# Editing a nanobody against phosphoheptose isomerase

Target, bacterial phosphoheptose isomerase: MNYQIIKNWEKKIIYVDIDETICNTPSCRNYERAVPNMSNIDKINKLSVNNEIVYWTARGTGSGINWEKVTIEQFENWGVKCQSLKFNKPVYDIFIDDKNVESKLFFNDN

Starting nanobody (both chains numbered sequentially): QVQLVESGGGSVQAGGSLRLSCAASGRTSSLKSMAWFRQAPGKERENVAVISLLSGRAYYAESVKGRFTISRDNAKNTVYLQMNSLKPEDTAVYYCAASRKMVGRRYRPEDFAYWGQGTQVTVSS

A model of the two together, with the target as the first chain:
Amino acid sequence: MNYQIIKNWEKKIIYVDIDETICNTPSCRNYERAVPNMSNIDKINKLSVNNEIVYWTARGTGSGINWEKVTIEQFENWGVKCQSLKFNKPVYDIFIDDKNVESKLFFNDN
Amino acid sequence: QVQLVESGGGSVQAGGSLRLSCAASGRTSSLKSMAWFRQAPGKERENVAVISLLSGRAYYAESVKGRFTISRDNAKNTVYLQMNSLKPEDTAVYYCAASRKMVGRRYRPEDFAYWGQGTQVTVSS
């Protein structure tokens, strides 16, 4: 995928992870202590003008703990724009997919 | 597919109070934010207050902070704006607005897809 053409995305449905994507979360999975990456948040917010942004997180998938309230409050504090926030993302180690963009490369190029 | 109807507008002397209501109908379960905006003659529409239907948190424009309170009923179908200590500069048409998305922190009119018809508030000296 040519990351330099991402600026021309319109009318796409874009799924975005949370932890290690728009924030840095301590290794103890203490999501309450996540620190926002405001640069990355601003870049996704700009995409939300012409695209549907869906955040999808594995927070709580393995533990069964409901992190919805914490996550909503963080998004409001950080000024996140999005169509929806989804939970129950599967826990995986590697994701091979034709509609995947590595987040570090995406944010470095945009 | 969402209709918003404002009520409670009227005329009041400076220092008085009014309570506006905004009833939402239609497919309201997907709404994430509701807001009040106002527009005085010759001016741009400006945000007054926002409430998150997800968290219940409220935001207020600096010009109304401490005087206005936005709230909602338990069913999240009606949002209120309690306006106390009214001033002549509060005179405007007040609009209810709603969005199906999390709208960030700037609360621009373009972030809200649904609008009511407006209700006039007039504050005399």

Every structure and binding effect described here is predicted by computation, not measured.

## L54F, R100E and R105Y

In the parent (the best binder so far), L54 rests against target I72, R100 grazes target Q83, and R105 lies against target N77 and G79, hydrogen-bonding to N77's backbone. Might this mutant be expected to bind more poorly?

Result: Yes, far poorer binding is expected. No reliable pose emerges, so no single edit can be blamed. The parent stays.

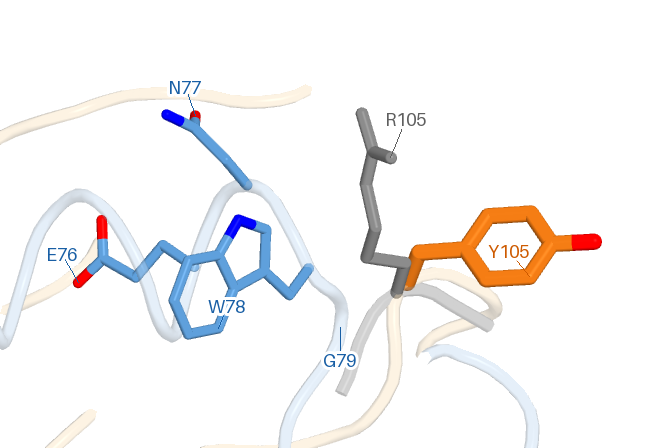
R105Y overlaid on the parent's pose near target E76, N77, W78 and G79, with the old side chain gray, the new one orange and target residues blue. Only one of the repeated predictions is pictured each time, with dashes for its possible hydrogen bonds; some don't hold up in repeat predictions, and the text doesn't count them.

## K32T and G104W

Binder K32 hydrogen-bonds to target Q83's backbone, while G104 skims target G79, V80 and K81. Is this mutant a stronger or weaker binder than the parent?

Result: Much weaker, by prediction, and its placement is uncertain. Tryptophan may not fit where glycine sits, though K32T could also contribute. Both edits are dropped.

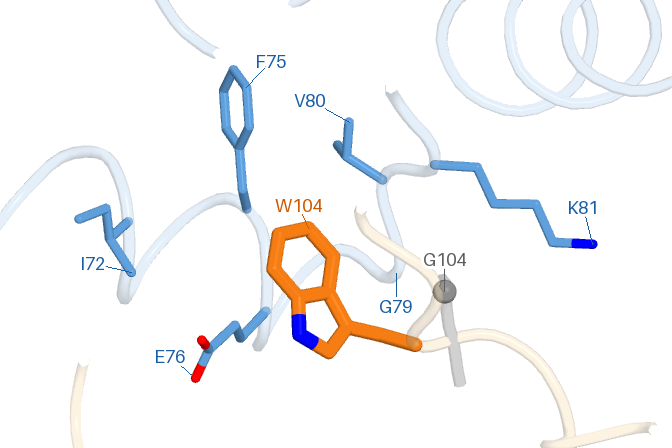
G104W overlaid on the parent's pose near target F75, E76, G79, V80 and K81.

## R108D

Binder R108, in CDR3, has no lasting target contact. Is aspartate here a good or bad idea for binding?

Result: A good idea; predicted affinity rises. D108 forms a salt bridge with target K81, and binder K101 gains a hydrogen bond to target S48. Reversing the charge probably turns an unfavorable neighbor of K81 into a partner. This mutant becomes the parent.

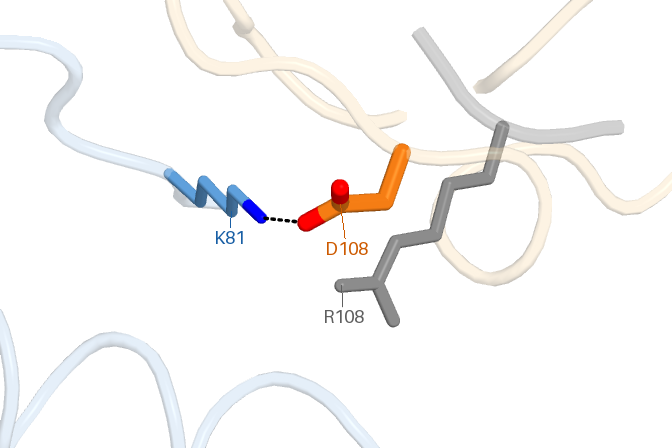
R108D beside target K81.

## S33A and Y59F

Binder S33, in CDR1, makes no persistent contact. Y59, in CDR2, leans on target E76 and hydrogen-bonds to it. How does the mutant rate: better, worse or equivalent?

Result: A better binder, as modelled. A33 stays out of contact, and F59 still leans on E76. Binder R57 shifts its salt bridge from target E73 to E76 and bonds to E73's backbone. Removing the hydroxyl may free E76 for arginine, but neither edit is tested alone. Both carry forward.

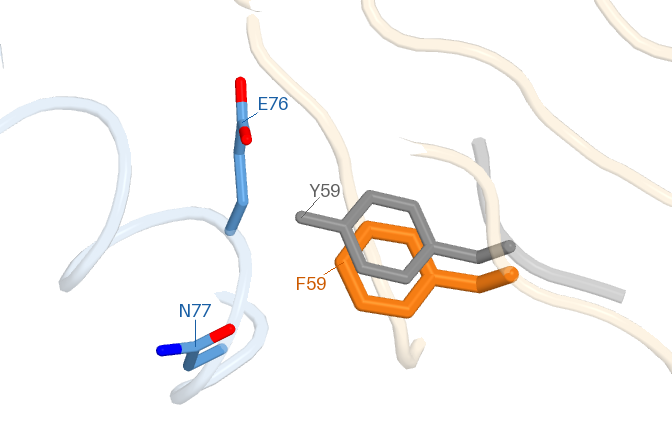
Y59F beside target E76 and N77.

## K32H and Y107E

Binder K32 bonds to target Q83's backbone, and Y107 brushes target K81. Should poorer binding be expected?

Result: Yes, much poorer binding is predicted. H32 only grazes Q83, and E107 finds no stable partner, so an acid near K81 is apparently not enough. Binder K101 also loses its bond to target S48. The parent stays.

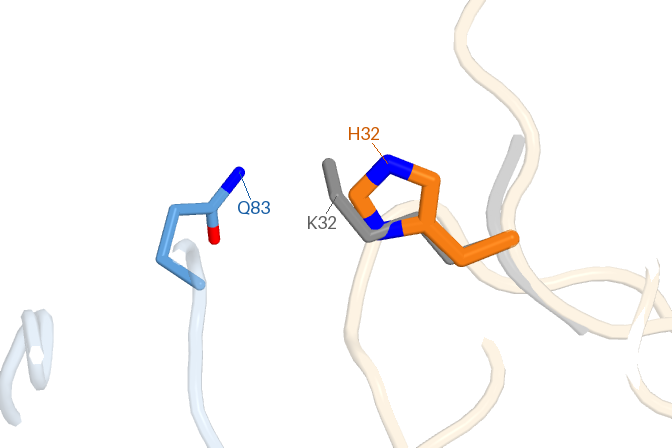
K32H beside target Q83.

## K32N and R105P

Binder K32 bonds to target Q83's backbone, while R105 bonds to the backbones of target E76 and N77. Is the mutant stronger or weaker than the parent?

Result: Far weaker in the model. N32 preserves the Q83 bond, but P105 loses its hydrogen bonds and merely skims E76. Proline lacks a backbone NH and arginine's donor groups, making it the likelier culprit. Neither edit is kept.

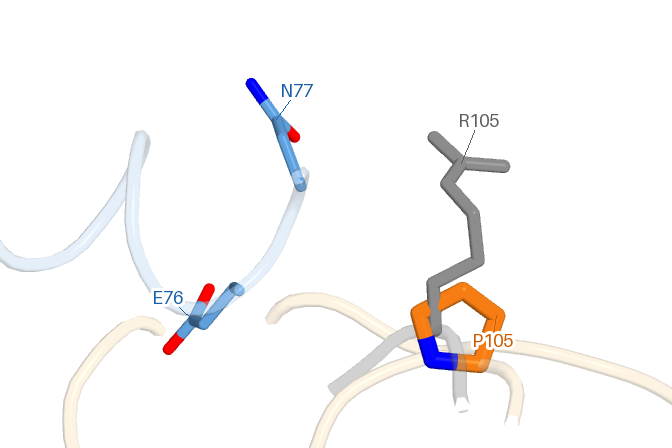
R105P beside target E76 and N77.

## K101T and R106L

In CDR3, K101 bonds to target S48 and rests on C82. R106 lies against target M38 and G79, forms a salt bridge with D42, and bonds to K81 through its backbone. Are these edits a good or bad idea?

Result: A bad idea; predicted binding drops sharply. T101 contacts target K81 and C82 and bonds to Q83 instead of S48, while L106 loses steady contact. Both shorter side chains may fall short of their old partners. The parent stays.

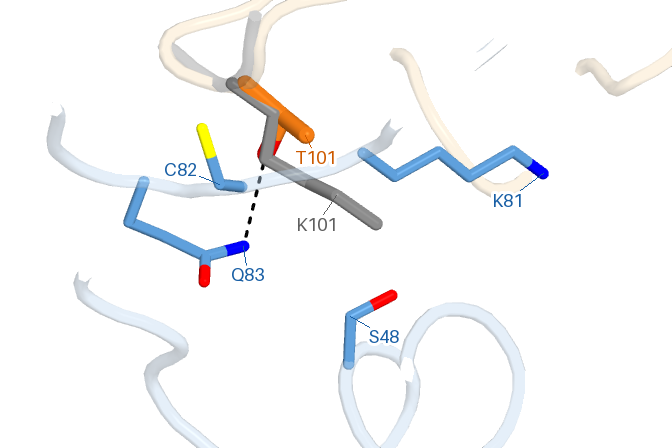
K101T among target S48, K81, C82 and Q83.

## D111W

Binder D111, in CDR3, sits against target K81 and forms a salt bridge with it. Is tryptophan better, worse or equivalent?

Result: Much worse for computed binding. W111 touches target S48 and K81, but the salt bridge goes, as do the bonds from binder K101 to S48 and binder R106 to K81. Bulk seems a poor substitute for charge pairing. The edit is dropped.

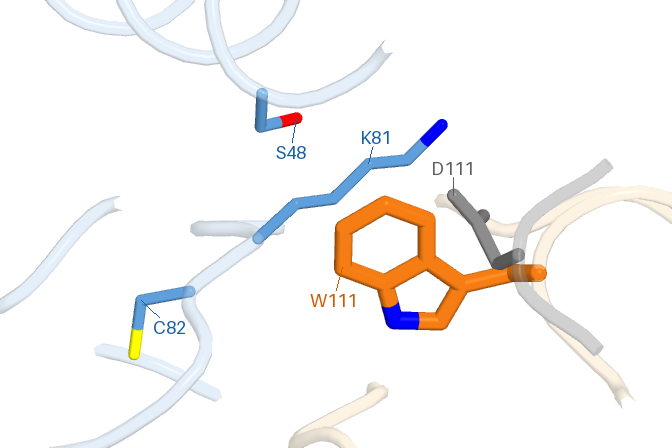
D111W near target S48, K81 and C82.

## S29D, V103M and R106F

Binder S29 has no lasting contact, and V103 skims target E76, V80 and K81. R106 contacts target M38, G79, D42 and K81. Might this mutant bind more poorly?

Result: No; it is predicted to bind better. D29 stays out of contact and M103 remains peripheral. F106 gives up the D42 and K81 bonds but still covers M38 and G79, a patch that may suit a flat ring. Binder K101 adds a bond to target S48's backbone, and binder M102 trades target F75 for S84. The credit cannot be divided, and all three edits carry forward.

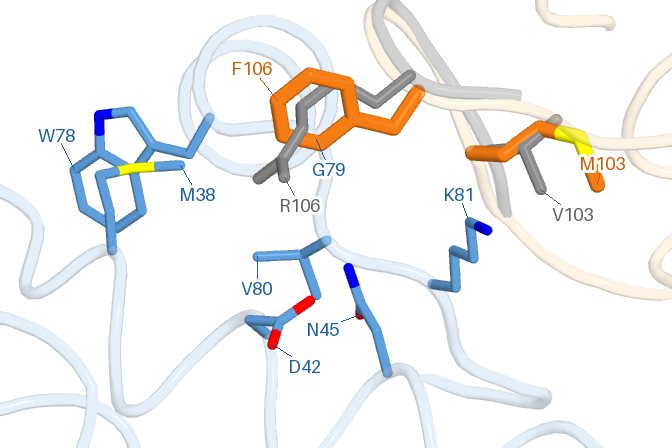
R106F and V103M near target M38, D42, G79, V80 and K81.

## G104R

Binder G104, in CDR3, only brushes target E76. Is the arginine mutant stronger or weaker?

Result: Far weaker, by prediction, with no trustworthy pose. As this edit stands alone, it suggests that the loop needs glycine's small size or backbone flexibility. The parent stays.

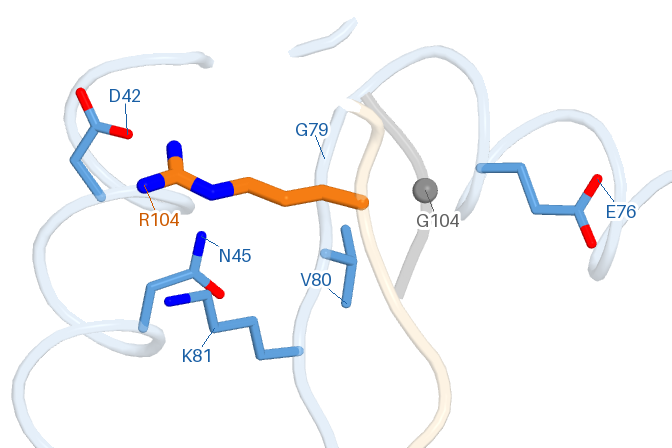
G104R near target D42, N45, E76, G79, V80 and K81.

## S55E and D108E

Binder S55, in CDR2, hydrogen-bonds to target E76, and D108 pairs with target K81. Good idea or bad idea?

Result: Bad; expected affinity falls steeply, and the binder cannot be placed reliably. E55 could repel E76, while E108 keeps its charge but may be too long. Both edits are dropped.

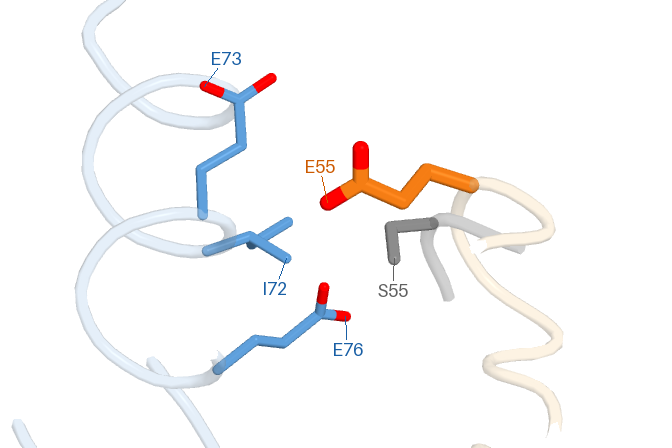
S55E near target I72, E73 and E76.

## K101R and Y107K

Binder K101 bonds to target S48's side chain and backbone and rests on C82 and Q83. Y107 grazes target K81. Is the mutant better, worse or equivalent?

Result: A much worse binder, as computed. R101 keeps the S48 backbone bond and C82 contact but brings its positive charge close to K81, probably a repulsion. K107 has no stable contact, and binder F106 leaves target M38. The parent stays.

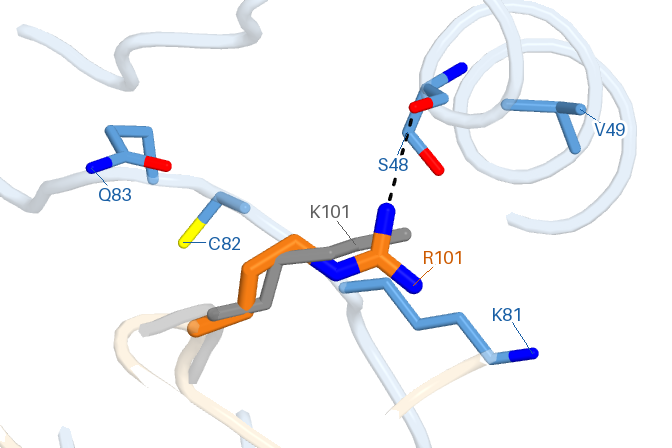
K101R among target S48, V49, K81, C82 and Q83.

## F106D and D111F

Binder F106 covers target M38 and G79, while D111 pairs with target K81. Might poorer binding be expected?

Result: Yes, the prediction is far poorer. D106 takes up a salt bridge with K81, and F111 touches target N45, V49 and K81. Relocating the acid leaves M38 and G79 without their ring, and binder K101 loses its S48 side-chain bond; either loss may matter. Neither edit is kept.

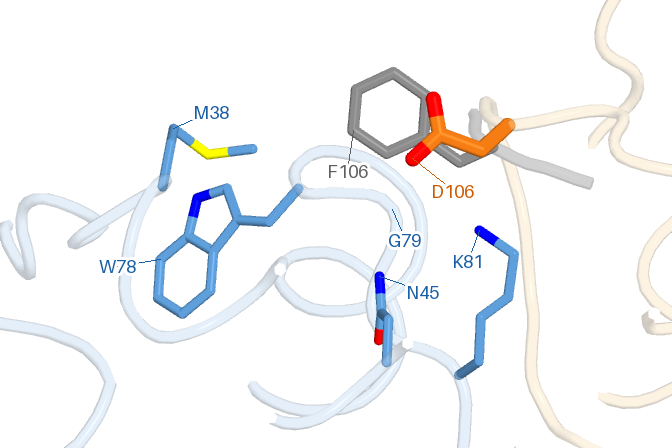
F106D near target M38, N45, G79 and K81.

## S55A, G104I and D108R

Binder S55 bonds to target E76, G104 skims that residue, and D108 pairs with target K81. Is the mutant stronger or weaker?

Result: Much weaker in the model, without a dependable pose. Removing a hydroxyl, replacing glycine and undoing the helpful R108D could each contribute. The parent stays.

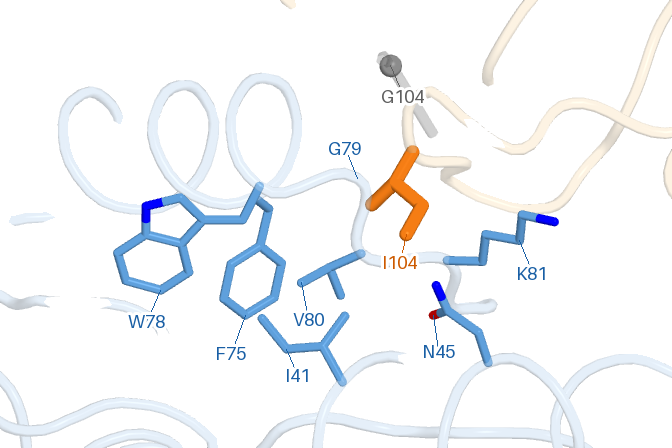
G104I overlaid on the parent's pose near target F75, W78, G79, V80 and K81.

## K101W

Binder K101 bonds to target S48 and lies along C82 and Q83. Is tryptophan a good or bad idea?

Result: A bad idea; predicted binding drops greatly. W101 touches target K81 and Q83 but makes no bond to S48. Binder F59 and F106 also lose target E76 and M38, respectively, suggesting that this lysine helps position the whole binder. The edit is dropped.

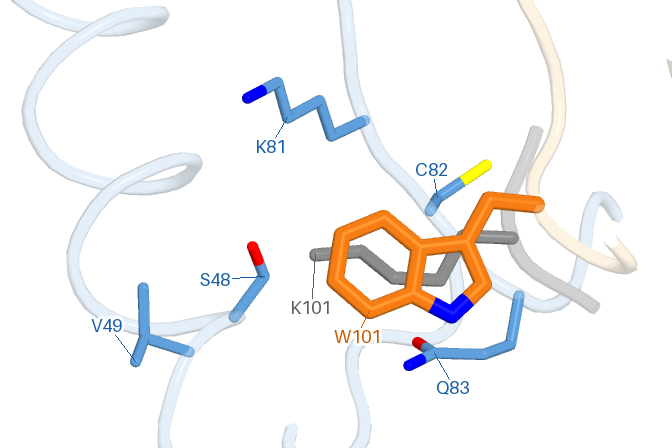
K101W among target S48, V49, K81, C82 and Q83.

## K101F and R105P

Binder K101 contacts target S48, C82 and Q83. R105 bonds backbone to backbone with target E76 and rests on N77. Is the mutant better, worse or equivalent?

Result: Far worse, by prediction. F101 retains only Q83, and P105 just brushes E76 and N77. Each edit removes hydrogen bonding, which probably explains the decline. The parent stays.

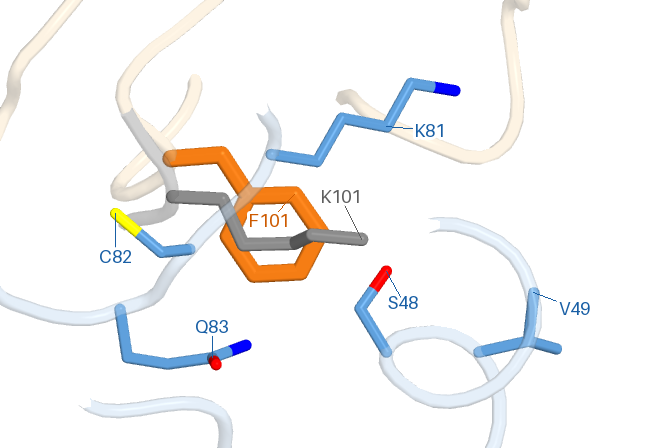
K101F among target S48, V49, K81, C82 and Q83.

## What this target wants

The best design carries S29D, S33A, Y59F, V103M, R106F and R108D. It has a confidently modelled interface and is predicted to bind far better than the starting nanobody.

Final sequence: QVQLVESGGGSVQAGGSLRLSCAASGRTDSLKAMAWFRQAPGKERENVAVISLLSGRAFYAESVKGRFTISRDNAKNTVYLQMNSLKPEDTAVYYCAASRKMMGRFYDPEDFAYWGQGTQVTVSS

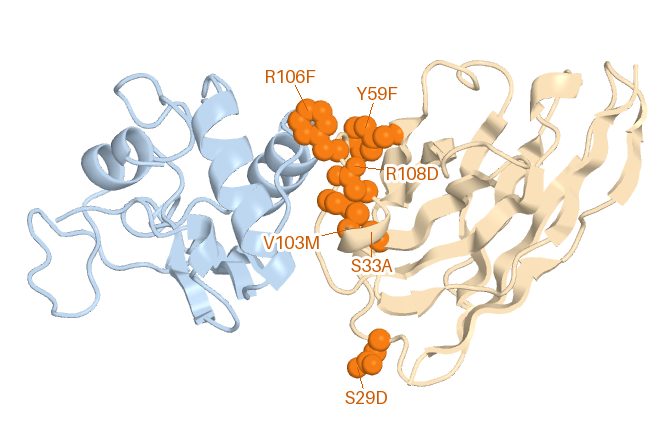
The final complex, with the target pale blue, the binder pale orange and side chains that differ from the start as orange spheres.

The predictions favor a CDR3 fitted to the target's G79–Q83 loop and its surroundings. They favor aspartates at binder 108 and 111 pairing with target K81, lysine at 101 reaching target S48, and glycine at 104. Phenylalanine at 106 covers target M38 and G79, while M102, never edited, bonds to target C82's backbone and contacts S84 and L85.

At the target's acidic helix, the favored design surrounds E76 with hydrogen-bond donors from binder S52, S55, R57 and R105, plus the F59 ring. In CDR1, K32 bonds to target Q83's backbone.

The predictions argue against large side chains at binder 104, aromatic rings at 101 or 111, and positive charge at 108. Proline at 105 and glutamate at 55 also look unfavorable, though they appear only alongside other edits.